# Mutational analysis of a minibinder against a BON domain protein

The target was a BON domain-containing protein from Gemmatimonadota, and the sequence used may represent only one domain of it. Its binding site combined a helix, short stretches of strand and the adjoining loops, presenting nonpolar side chains alongside charged ones.

Target sequence: MMTPRVLLQTAYLALVLTAAGCAPRPRPSALVDRSQDERIRREVEARLVSEPSVDASRVRVVVNGGEVQLQGAVRGMGALQCAMTNAQLVRGVRLVIDLLVLERGPATAQCLAPRPAQPAATGAARGR

Starting minibinder, 86 residues: GGGSSKDKYIYSESDIKFLLYRLFNQAYHELRKKGIKLSDKKKNKLKEKFVEYVKDNYKGMTEEDFRKKADKIKEIAKEIIKKEAQ

All structures described here were generated by modelling, and all effects on binding were computed from them rather than measured.

In the starting design, the binder's first helix lay across the site. Asp15, Phe18 and Leu19 packed against the target's Met77, and Phe18 also reached Leu80. The binder's Arg22 touched Leu80, formed a salt bridge with Asp98 and hydrogen-bonded to the backbone of Leu100, while its His29 rested on Leu99. From the binder's N-terminal loop, Asp7 paired with the target's Arg104 and Tyr9 met Ala107. Each variant was made from, and compared with, the best design up to that point, termed the parent.

## H29L and R67Y

With H29L and R67Y, predicted binding improved greatly relative to the parent. Leu29, in the first helix, gave up the histidine's contact with the target's Leu99. In the third helix, Arg67 had only grazed the target's Leu102 and Arg104, whereas Tyr67 packed against Glu103 and Arg104 and hydrogen-bonded to the backbone of Leu102 and Glu103. The binder shifted, and its Asp7 lost the salt bridge to Arg104, but the backbone of Ser5 and Asp7 now bonded to that arginine and Tyr9 packed against it.

A ring plausibly suited the surroundings of Arg104 better than another positive charge, although the two mutations were not separated. Both were carried forward, and this variant became the parent.

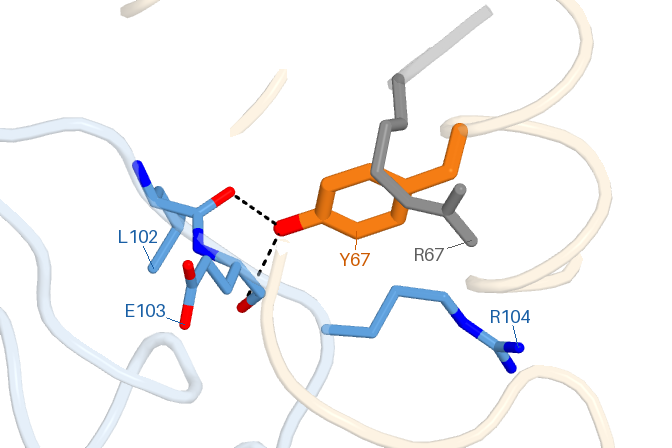
R67Y beside the target's Leu102, Glu103 and Arg104, with the old side chain in gray, the new one in orange and target residues in blue. The close-ups each come from a single predicted structure, whose polar contacts are dashed; the text goes by what most predictions agree on, which may be fewer bonds.

## K6E

Following K6E, the binder was predicted to bind much less tightly. Neither lysine nor glutamate at this loop position made a lasting contact with the target. The binder nevertheless moved: Ser5, Asp7 and Tyr9 released the target's Arg104, while Tyr9 gained Ala107, Phe18 gained Gln81 and Gln26 bonded to the backbone of Asp98. Charge reversal may have disturbed the loop, but the contacts offered no clear explanation. Lys6 was retained.

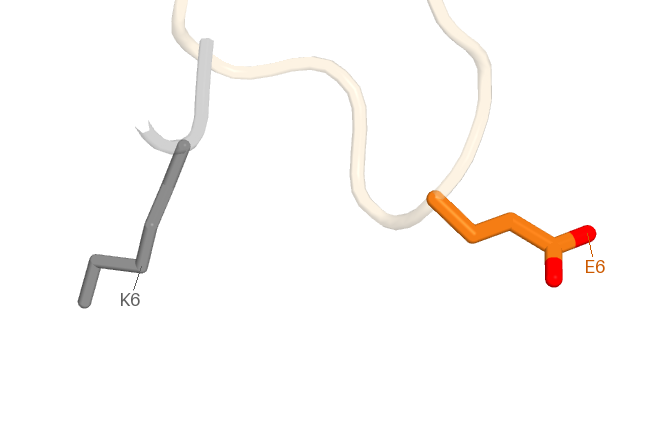
K6E, with the old binder laid onto the new pose and no target residue close enough to be drawn.

## Y9S

Y9S lowered the predicted affinity sharply. In the parent, this loop tyrosine hydrogen-bonded to the target's Arg75 and lay along Arg104, Gly105 and Pro106. Serine kept none of these contacts, and in the altered pose Ser5 and Asp7 lost their bonds to Arg104, as did Tyr11 its bond to the backbone of Met77. A hydroxyl without the broad ring beneath it was apparently insufficient, and Tyr9 was kept.

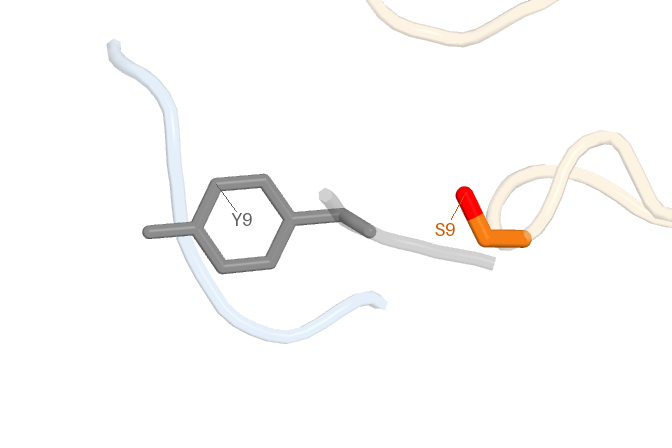
Y9S, with the old binder laid onto the new pose; no target residue is near enough to appear.

## Y11W and F18Y

For Y11W with F18Y, computed binding was far lower. The binder's Tyr11, also in the loop, had packed against the target's Met77, Pro106 and Ala107 and bonded to the backbone of Met77 and Gly105. The bulkier tryptophan merely brushed Ala107. In the first helix, Tyr18 retained Met77 but lost Leu80, perhaps because a hydroxyl fitted poorly against this nonpolar patch. The binder also shifted, loosening its loop from Arg104. Either mutation could have been responsible, and neither was kept.

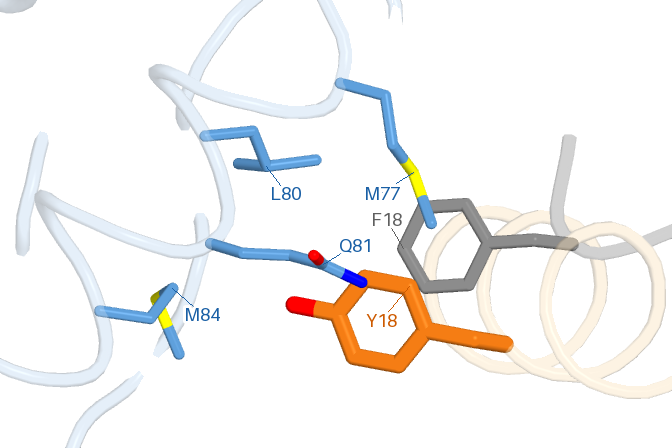
F18Y with the target's Met77, Leu80, Gln81 and Met84.

## D7F and I10V

Relative to the parent, predicted binding deteriorated severely with D7F and I10V. Both lay in the binder's loop, where Asp7 had bonded through its backbone to the target's Arg104 and Ile10 had lightly touched Ala107. The variant could not be placed reliably on the target, so its contacts were unknown. Since phenylalanine could in principle make the same backbone bond, a change in loop conformation was one possible cause. The pair was discarded.

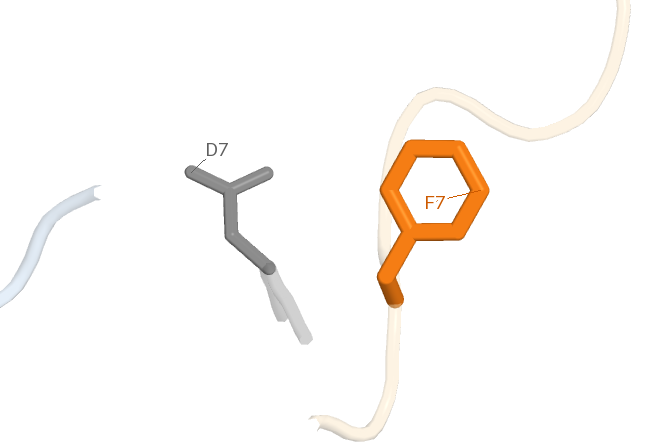
D7F, with the variant laid onto the parent's pose and no target residue within drawing distance.

## G3F and D15T

After G3F and D15T, much weaker binding was predicted. Gly3, near the binder's N-terminus, had skimmed the target's Arg75 and Arg104, and Asp15 had packed against Met77 from the first helix. No dependable binding geometry emerged. Phenylalanine would add bulk to a flexible terminus, and threonine would place a branched side chain near Met77, but their effects could not be distinguished. The parent stood.

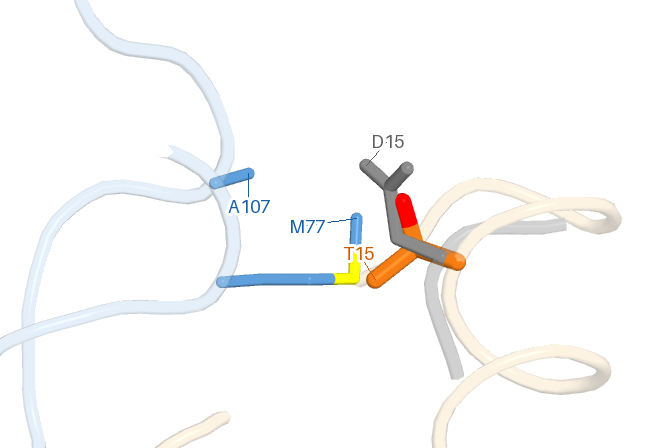
D15T near the target's Met77 and Ala107, with the variant laid onto the parent's pose.

## Y11E and D15E

Combining Y11E with D15E greatly reduced the expected affinity. The binder's Tyr11 and Asp15 had both contacted the target's Met77, and the variant had no well-defined position on the target. Replacing the ring with a carboxylate would remove nonpolar surface and put a second acid beside the methionine, which offers no compensating charge. Neither mutation was retained.

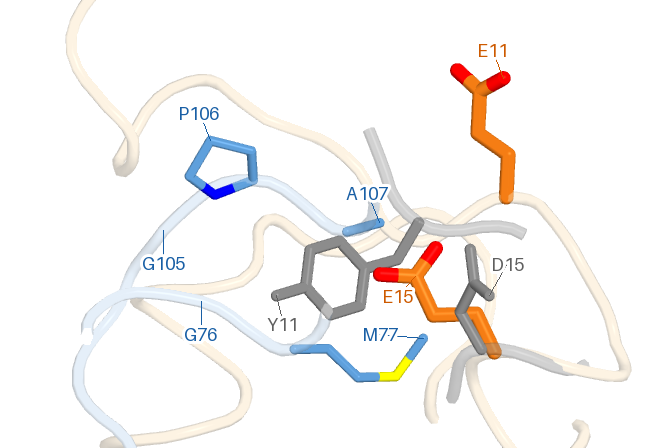
Y11E and D15E, laid onto the parent's pose, with the target's Gly76, Met77, Gly105, Pro106 and Ala107.

## Y9R

For Y9R, modelled binding was much lower. Like serine, arginine made no persistent contact, and the bonds from the binder's Ser5, Asp7 and Tyr11 to the target's Arg104 and Met77 again disappeared. New contacts from Phe18 to Gln81 and from Gln26 to the backbone of Asp98 and Leu100 did not compensate. Nearby target arginines may have repelled the new charge, but the feature common to both substitutions was loss of the ring. Tyr9 remained.

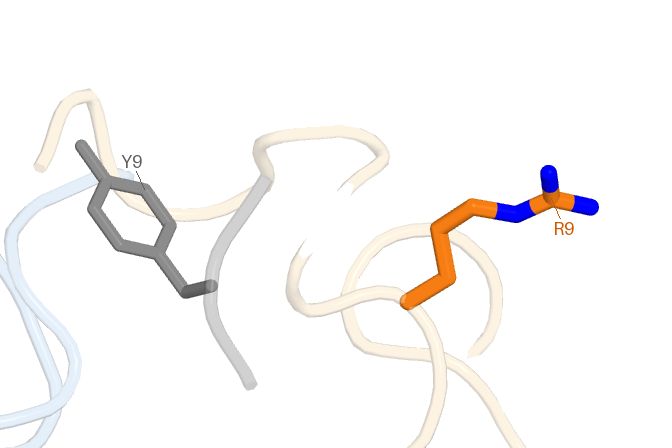
Y9R, with the old binder laid onto the new pose and no target residue close enough to be shown.

## E64A

With E64A, predicted binding deteriorated markedly. Glu64, in the binder's third helix, had packed against the target's Arg104, and the alanine variant yielded no credible complex. Although Glu64 formed no salt bridge, its length and negative charge probably both complemented the arginine. This single mutation showed that the position mattered, and glutamate was kept.

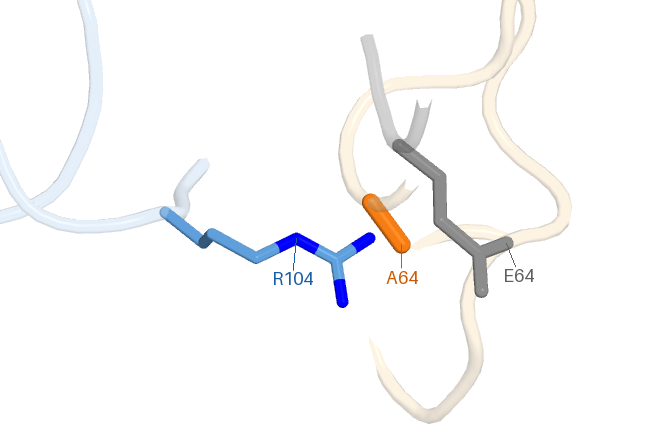
E64A beside the target's Arg104, with the variant laid onto the parent's pose.

## D15E

Following D15E alone, the binder was expected to bind far less tightly. Glutamate still packed against the target's Met77, but the binder moved and its loop let go of Arg104, while Tyr9 reached Ala107 and Gln26 bonded to the backbone of Leu100. As the charge was unchanged, the extra methylene presumably fitted poorly. This mutation could therefore have accounted for the earlier result with Y11E. Asp15 was retained.

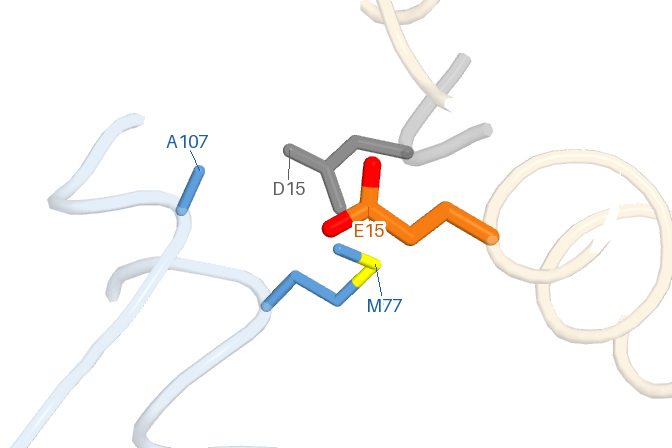
D15E with the target's Met77 and Ala107.

## Y11F and Y67R

Y11F together with Y67R lowered the computed affinity substantially, and no trustworthy pose was obtained. Phenylalanine lacked the hydroxyl available to the binder's Tyr11 for bonding to the target backbone. Restoring Arg67 removed the ring that had packed against the target's Glu103 and Arg104 and returned a positive charge to that neighborhood. Either change might have sufficed, and both were dropped.

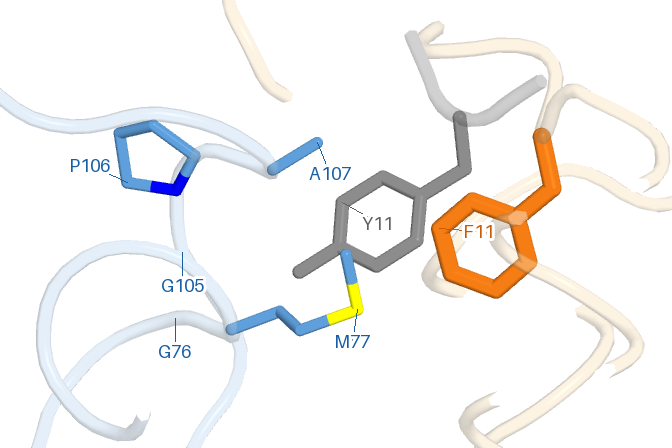
Y11F, laid onto the parent's pose, with the target's Gly76, Met77, Gly105, Pro106 and Ala107.

## G3E and S4E

For G3E with S4E, predicted binding was far lower. The binder's Gly3 and Ser4 had made only glancing contact with the target's Arg104, and Gly3 also with Arg75. Acidic side chains might seem suited to these arginines, yet the variant found no convincing placement. The parent's slight contacts did not explain so large an effect, and the terminus was left unchanged.

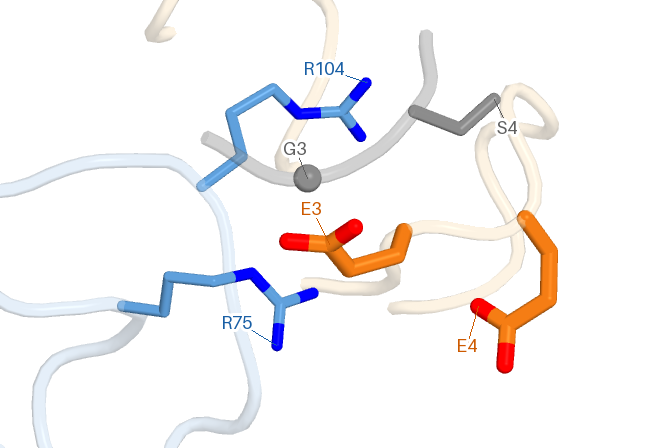
G3E and S4E near the target's Arg75 and Arg104, with the variant laid onto the parent's pose.

## Y11I and E64K

Relative to the parent, modelled binding worsened greatly with Y11I and E64K, and the binder's position was left uncertain. Isoleucine offered neither the ring nor the hydroxyl of Tyr11 to the surface around the target's Met77. Lysine put a positive charge where Glu64 had met the target's Arg104. Given the result with E64A, losing the glutamate may have been enough by itself. Neither mutation was kept.

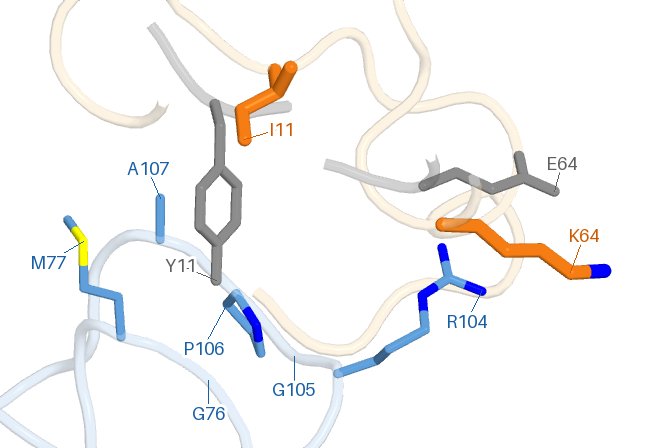
Y11I and E64K, laid onto the parent's pose, with the target's Gly76, Met77 and Arg104 through Ala107.

## G2I and E63Q

After G2I and E63Q, the binder was predicted to hold the target much less tightly. Ile2 lost the terminal glycine's marginal contact with the target's Arg75. In the third helix, Glu63 had packed against Arg104 and formed a salt bridge with it, whereas neutral Gln63 bonded only to the backbone of Gly105. The binder shifted, and Asp7 and Tyr9 also left Arg104. Loss of the charge pair was the likelier cause, though it was not tested alone. The parent was retained.

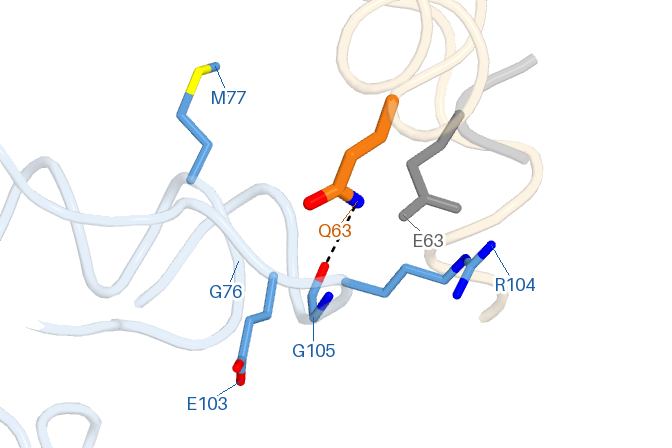
E63Q with the target's Gly76, Met77, Glu103, Arg104 and Gly105.

## L19T and R22K

L19T with R22K reduced the predicted affinity steeply, leaving no reliable model of the complex. Both lay in the binder's first helix. Threonine was smaller and more polar than the leucine that had packed against the target's Met77. Lysine preserved the charge of Arg22 but lacked its guanidinium group, which had probably allowed it to engage Asp98 and the Leu100 backbone together while lying against Leu80. Their separate effects were unresolved, and both were discarded.

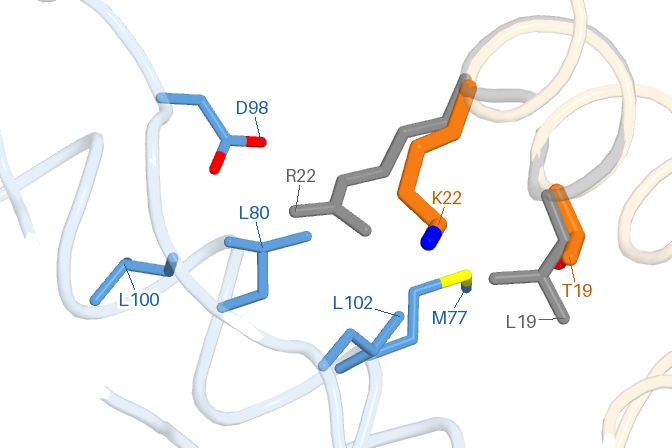
R22K and L19T, laid onto the parent's pose, with the target's Met77, Leu80, Asp98, Leu100 and Leu102.

## Y67H

For Y67H, predicted binding was higher. Histidine kept the packing against the target's Glu103 and Arg104 but gave up the tyrosine's bonds to the target backbone, suggesting that the ring mattered more than those bonds. As the binder shifted, Tyr9 moved onto Ala107 and Thr108, and Phe18 reached Gln81. Ser5, Asp7 and Tyr9 released Arg104, as they had in several poorer variants, so that release could not by itself explain the earlier losses. The smaller ring may have allowed a better overall fit. His67 was carried forward in the new parent.

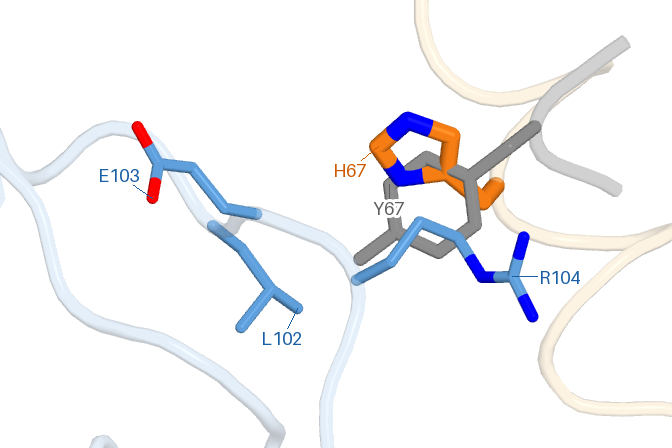
Y67H with the target's Leu102, Glu103 and Arg104.

## H67R and K69L

With H67R and K69L, computed binding deteriorated sharply, and the variant could not be positioned with any certainty. The binder's His67 had packed against the target's Glu103 and Arg104, while Lys69, in the same helix, had made no sustained contact. The result was again consistent with arginine being ill-suited beside Arg104, although an indirect effect of Leu69 could not be excluded. Neither mutation was retained.

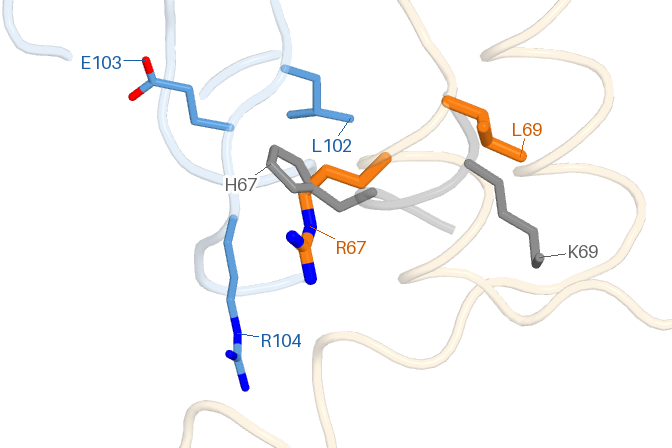
H67R and K69L with the target's Leu102, Glu103 and Arg104.

## The final design

The best design was the Y67H variant, which differed from the start by H29L and R67H. It was predicted to bind far better than the starting design, and its interface was modelled with confidence.

Final sequence: GGGSSKDKYIYSESDIKFLLYRLFNQAYLELRKKGIKLSDKKKNKLKEKFVEYVKDNYKGMTEEDFHKKADKIKEIAKEIIKKEAQ

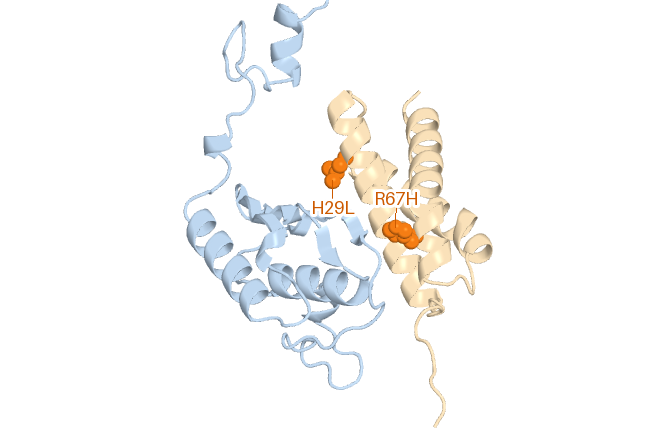
The final complex, with the target in pale blue, the binder in pale orange and side chains that differ from the start as orange spheres.

## What the target wants from a binder

The predictions favored a binder that covered the target's Met77 and Leu80 while also surrounding its Arg104. Around the methionine, the preferred binder residues were nonpolar Phe18 and Leu19, aromatic Tyr11 and the short Asp15. Beside these, Arg22 paired with the target's Asp98, and Gln26 bonded to the backbone of Asp98 and Leu100. At Arg104, the models favored acidic Glu63 and Glu64 and a ring at position 67, with histidine ahead of tyrosine. Tyr9 supplied a further ring against the target's loop at Ala107 and Thr108.

The evidence was firmest for binder positions 6, 9, 15, 64 and 67, which were each mutated alone; the other preferences rested on contacts and paired mutations. The predictions argued against removing the ring at position 9, lengthening Asp15, stripping the acids from around the target's Arg104 or placing positive side chains beside it. They also discouraged treating the N-terminal loop as free to vary, since even Lys6, with no lasting target contact, did not tolerate charge reversal.